User: The target is DUF2283 domain-containing protein.

Target sequence: MKIKYSSDADILLIELRDGKPIDSIDLKEGVILHLDDKGLPIEIEILDASKIVSLKEISVMTPLEASA

Starting binder sequence: SPLRDVMVEVIRRIGGSIERGEPDPTLPELFERYKEAVERAGPEDFRPFPHLFITIARHLRRYLRAFPDDEAVQAEGDEMIALIESQ

Folding the sequences together gives this model.
């Protein structure tokens, strides 16, 4: 999973899987879920990300640590 | 950037319109603002956000499919998609 931030556009991209997005739905205004050719989630795009996302710190917890 | 701001506004207004199930009668005016912003843009304004052009074109296609009775946007929509995708 890749997290990319564009400071010039103020867009956060969360690439859930490798692949080509071909469709989209809006989860909320400014939060777009991109879908692959099978209709499965592939990418989340957040507009004006600095206004709604805490970009100072990113913490990642893995399923292996949570299950232990 | 005025181009970035217009592009984000197009995405937000189309998305909101689809969510509410109500066409947005002010979209043609917003498309004119997009054309003006593109005309004034320099090369630096296009480089930082190629992803936005892809998202706008996809959102406009979603709108055209959702509101076949919106004559104003139906008349202009294919041209707008072509313009956006030519960026």

All complexes here are computed models, so the binding outcomes are predictions too, not measurements.

In helix 1, binder R4 rests against target A9, hydrogen-bonds to its backbone and forms a salt bridge with target D48. Would R4→H likely compromise the binder's hold?

Model: Yes, the hold is predicted to weaken, and the starting design stays. The variant has no reliable modelled placement, but a shorter, mostly neutral histidine probably cannot span the target's A9 backbone and D48 as arginine does.

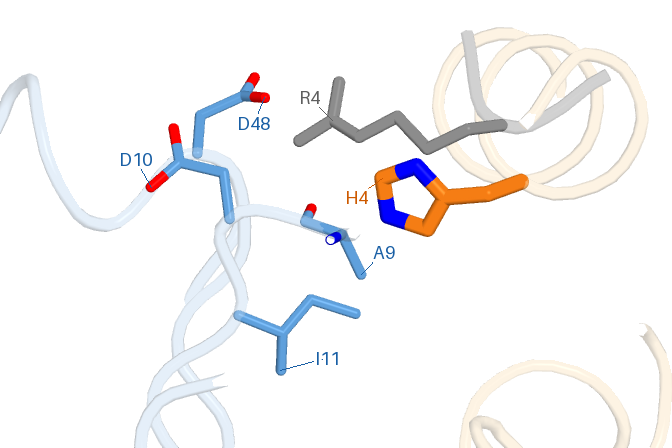
R4→H near target A9, D10, I11 and D48, with the old side chain gray, the new one orange and target residues blue. Dashes in these pictures mark polar contacts in a single prediction; the text follows the consensus of the predictions, so the two can differ.

User: Further along helix 1, R12 lies against target E29 and L47 and pairs its charge with E29 and D48. Which way does R12→L shift predicted affinity?

Model: Neither way; predicted affinity is about the same, and the mutation is not kept. Leucine gives up the salt bridges but still touches target E29 and L47, suggesting that the charge is dispensable here.

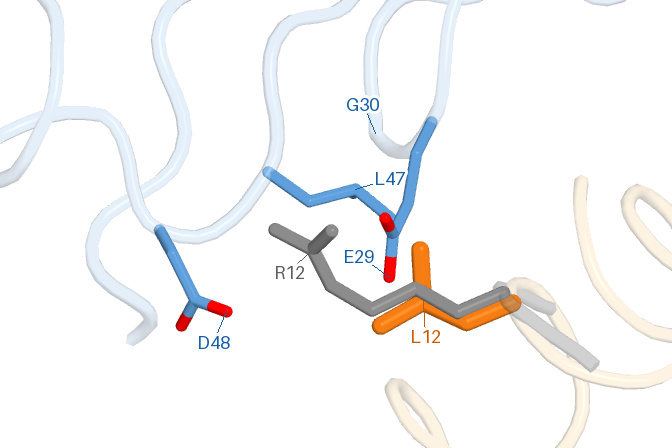
R12→L with target E29, G30, L47 and D48.

User: Binder P48, in helix 3, sits against D8 in a target loop. How does P48→R rate for binding?

Model: Beneficial, by prediction, and this becomes the best design so far. Arginine still touches target D8, while binder H51 gains contact with target I11 and binder L52 with target A9. A positive charge suits the aspartate, but removing proline's backbone constraint may also let the nearby residues settle closer.

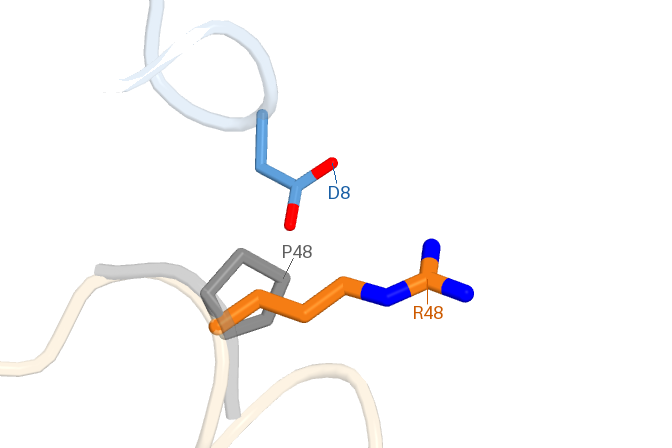
P48→R beside target D8.

User: G15, in binder helix 1, only grazes target D26. If the binder carried G15→N, would binding get stronger?

Model: No, it is predicted to weaken greatly, so glycine stays. No dependable bound arrangement emerges. The helix may pass too close to the target here to leave room for asparagine.

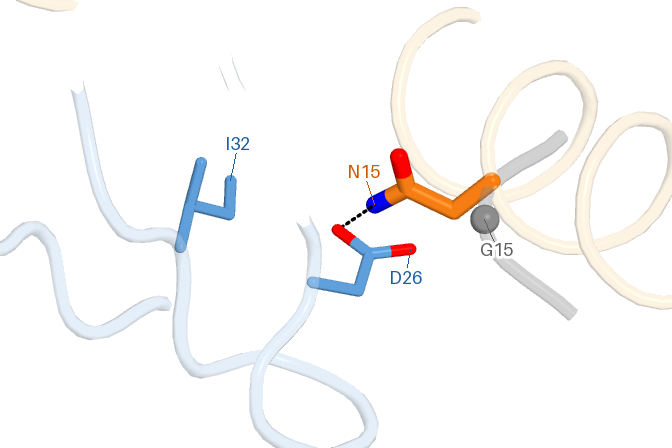
G15→N with target D26 and I32.

User: Binder R4 links the target's A9 backbone and D48. True or false: R4→K would cost some binding.

Model: True, the predicted loss is large, and arginine stays. The variant cannot be placed on the target with confidence. Since lysine keeps the positive charge, the position probably depends on arginine's reach and its flat, hydrogen-bonding guanidinium group.

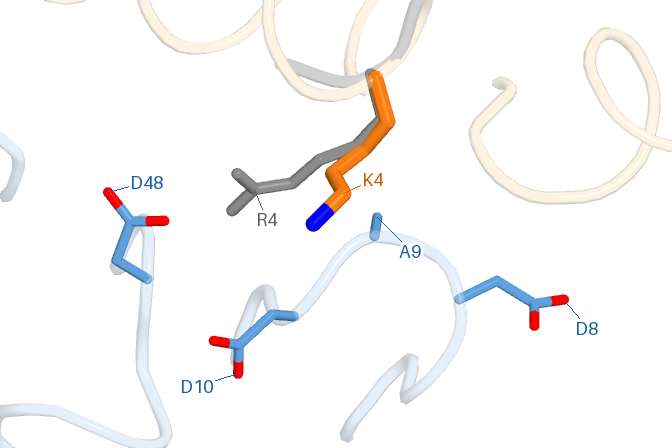
R4→K laid onto the earlier design's pose, with target D8, A9, D10 and D48.

User: In helix 4, binder T55 touches and hydrogen-bonds to E45 on a target strand. What's the binding verdict on T55→I?

Model: Unfavorable: much weaker predicted binding, so threonine remains. The modelled complex is too uncertain to show new contacts. Isoleucine is branched like threonine but has no hydroxyl, so it probably removes the hydrogen bond and presses extra hydrocarbon against a carboxylate.

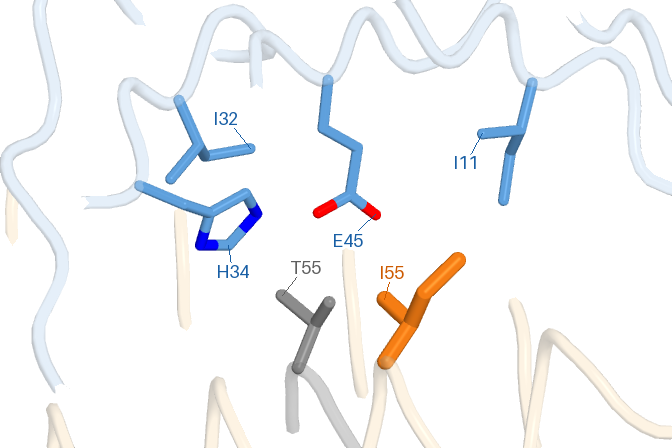
T55→I with target I11, I32, H34 and E45.

User: F49, in a binder loop, leans on target D8 and A9. Would F49→Y likely compromise the hold?

Model: Unlikely; the predicted hold stays about the same, and phenylalanine is kept. Tyrosine meets the same target residues, so the ring presumably supplies the contact and the hydroxyl adds little.

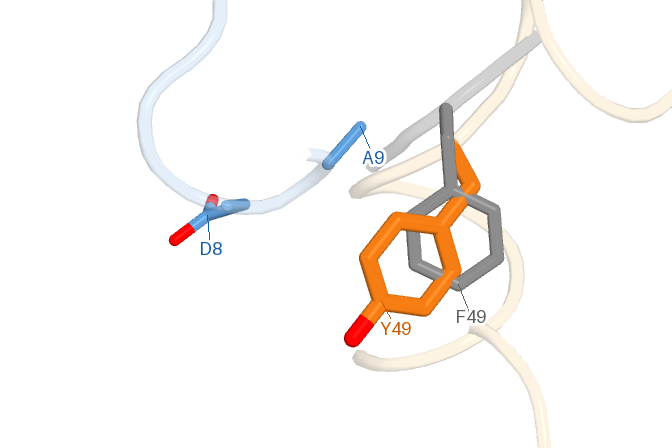
F49→Y beside target D8 and A9.

User: Binder R48 rests against target D8. Predict the direction in which R48→Y shifts affinity.

Model: Downward; affinity is expected to drop sharply, and R48 stays. There is no trustworthy bound model to inspect. The bulky ring may fit poorly beside the target loop, although this variant alone cannot separate shape from lost charge.

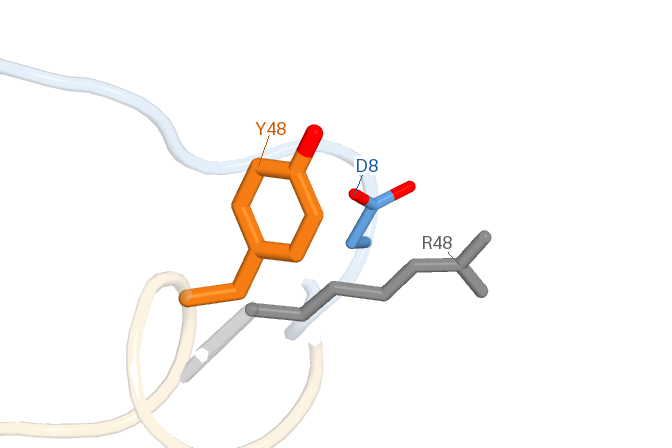
R48→Y beside target D8.

User: The binder's I11, in helix 1, makes a nonpolar contact with target L47. Rate I11→V for binding.

Model: Harmful, the prediction says, so isoleucine stays. Valine still reaches target L47, but binder L52 loses touch with target A9. Being one carbon smaller, valine may fill the space less snugly and shift how the binder sits.

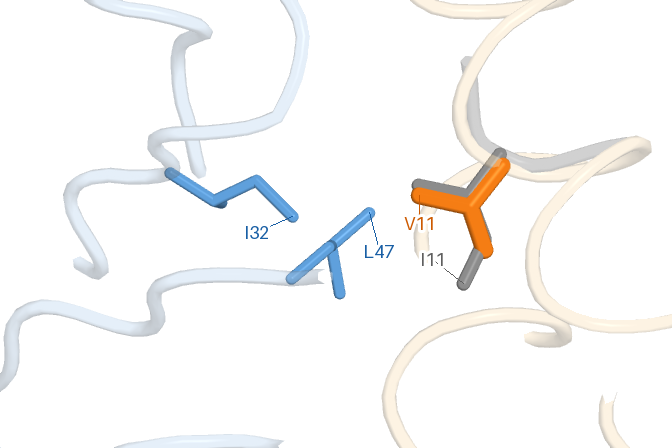
Binder I11→V with target I32 and L47.

User: In helix 4, binder R58 lies against target P21 and D23 and hydrogen-bonds to the target's P21 backbone and H34. With R58→I, would binding get stronger?

Model: Yes, it is predicted to get much stronger, and R58→I joins P48→R in the best design so far. Isoleucine loses the hydrogen bonds but fits against target P21, I22 and D23. Binder H51 now meets target H34 and E43, and binder T55 also meets H34, while binder V8 leaves target L47. A compact nonpolar side chain probably suits this patch and lets helix 4 sit closer to the strands.

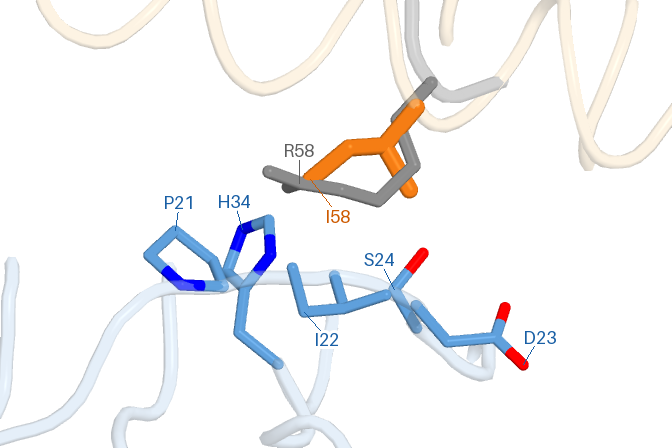
R58→I with target P21, I22, D23, S24 and H34.

User: In this design, binder R4 still engages target A9 and D48. True or false: R4→H would cost binding here.

Model: True, predicted binding falls, and R4 stays. Histidine touches target A9 and hydrogen-bonds to target D8, but the A9 backbone bond and D48 salt bridge are gone. Binder F49 shifts from target D8 and A9 to target S6 and I11, and the binder's own I11 leaves target L47. Arginine seems to help keep this end of the interface aligned.

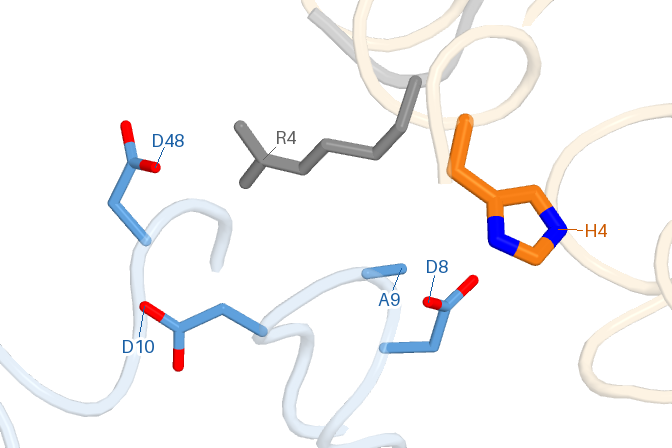
R4→H with target D8, A9, D10 and D48.

User: Binder T55 now nestles against target H34 and E45, still hydrogen-bonded to E45. What's the verdict on T55→Y?

Model: Unfavorable: far weaker computed binding, so T55 is retained. No convincing complex results. Tyrosine has a hydroxyl, but at the tip of a large ring. Together with the isoleucine variant, this suggests that the site needs a side chain both small and polar.

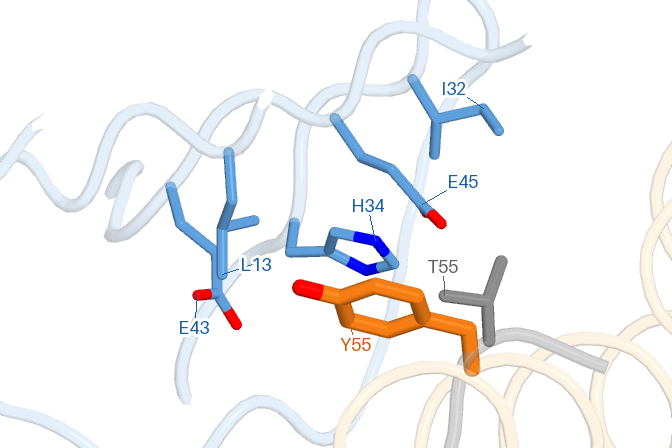
T55→Y with target L13, I32, H34, E43 and E45.

User: G77, in binder helix 5, has no consistent contact with the target. Would G77→A likely compromise the hold?

Model: Unlikely; the hold is predicted to tighten, and G77→A is added to the best design so far. Alanine has no lasting target contact either, and binder H51 stops touching target H34, so the contacts don't explain the gain. Alanine favors helices more than glycine does and may steady the binder's fold.

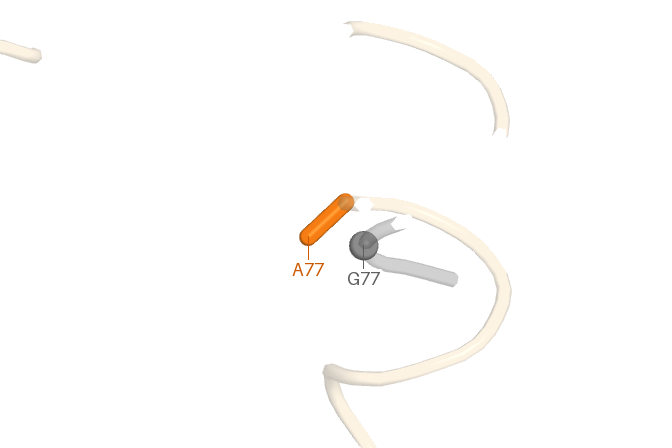
G77→A, with no target residue close enough to be drawn.

User: Binder R48 now forms a salt bridge with target D8. Which way does R48→A shift affinity?

Model: Neither way; predicted affinity is roughly unchanged, and arginine is kept. Alanine touches target D8 without a salt bridge. The earlier gain at this position may therefore owe more to removing proline than to adding charge, and tyrosine's problem is probably its bulk.

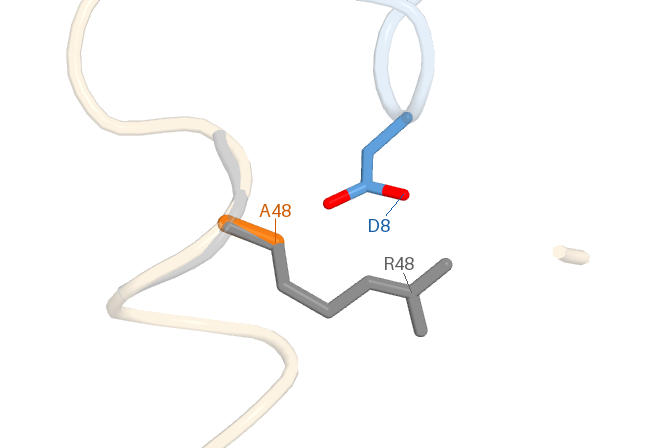
R48→A beside target D8.

User: Binder R4 retains its backbone hydrogen bond to target A9 and its salt bridge to target D48. How does R4→L rate?

Model: Harmful to predicted binding, so arginine stays. Leucine touches target A9 but makes neither polar link. Binder H51 also stops pressing on target E45, and binder L52 on target A9. Nonpolar contact apparently cannot replace arginine's combination of reach, charge and hydrogen bonding.

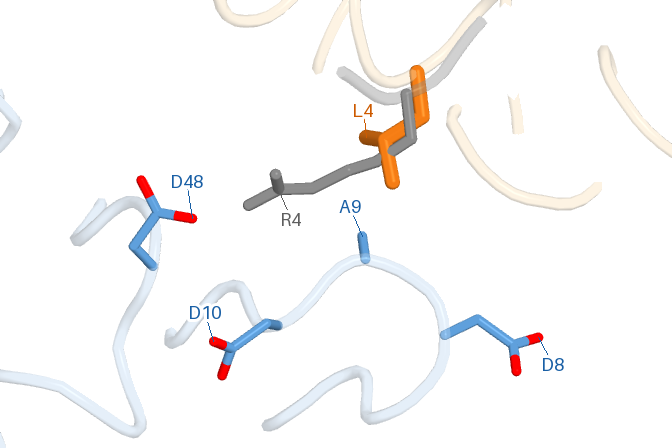
R4→L with target D8, A9, D10 and D48.

User: Binder F49 still rests on target D8 and A9. If the best design so far carried F49→Y, would binding get stronger?

Model: No, binding is expected to stay about the same, and F49 remains. Tyrosine again keeps those contacts, so either ring seems to suit the target loop.

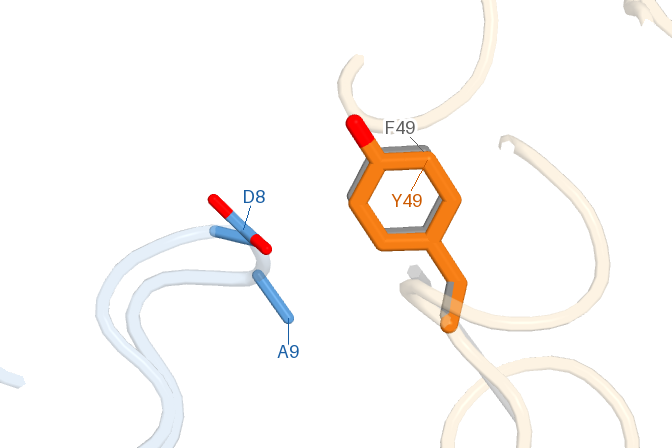
F49→Y with target D8 and A9.

User: Binder R12 forms salt bridges with target E29 and D48 and touches target L47. True or false: R12→K would cost some binding.

Model: False; predicted binding is retained, though with no gain R12 stays. Lysine keeps the salt bridge to target D48 and lies against target E29 and L47. Arginine, lysine and leucine all offer hydrocarbon to L47, which may be why all are tolerated.

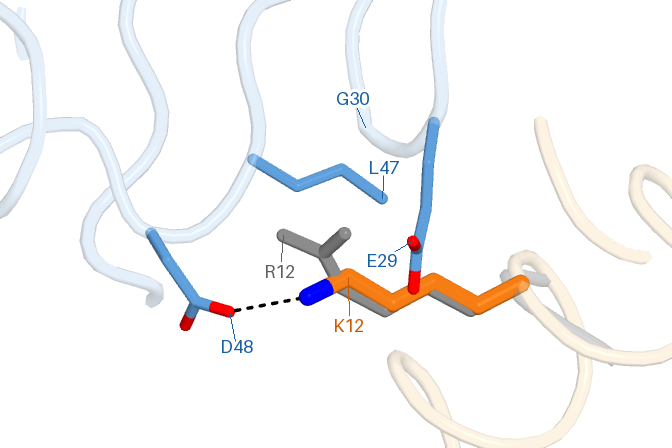
R12→K with target E29, G30, L47 and D48.

User: Which design is best overall?

Model: The one carrying P48→R + R58→I + G77→A. It is predicted to bind far better than the start, with a confidently modelled interface.

Final sequence: SPLRDVMVEVIRRIGGSIERGEPDPTLPELFERYKEAVERAGPEDFRRFPHLFITIAIHLRRYLRAFPDDEAVQAEADEMIALIESQ

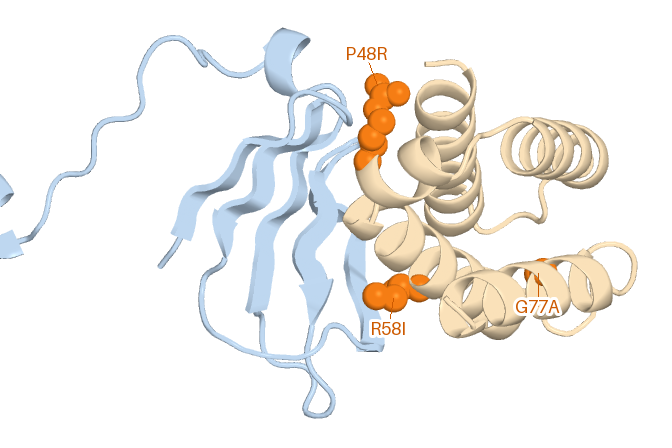
The whole final complex, with the target pale blue, the binder pale orange and the side chains that differ from the start as orange spheres.

User: What does this target want from a binder?

Model: The predictions favor helix 4 lying close along the target's strands. That means a compact nonpolar residue such as isoleucine at binder position 58, against target P21, I22 and D23, and a small hydrogen-bonding threonine at 55, facing target E45. Around these, binder H51 and L52 cover target I11, binder H59 and R62 engage target D26, and binder R65 pairs with target D23, though no variant tests those binder residues.

In helix 1, they favor arginine at 4 to bridge the target's A9 backbone and D48, isoleucine over valine at 11 against target L47, and glycine over asparagine at 15. Away from the interface, alanine is preferred to glycine at 77. There is more freedom at binder position 12, which accepts arginine, lysine or leucine, at 48, which accepts arginine or alanine, and at 49, which accepts phenylalanine or tyrosine.

The predictions argue against histidine, lysine or leucine at binder position 4, proline or tyrosine at 48, and isoleucine or tyrosine at 55. Although the target's surface is acidic, they favor side chains that fit each site over positive charge alone.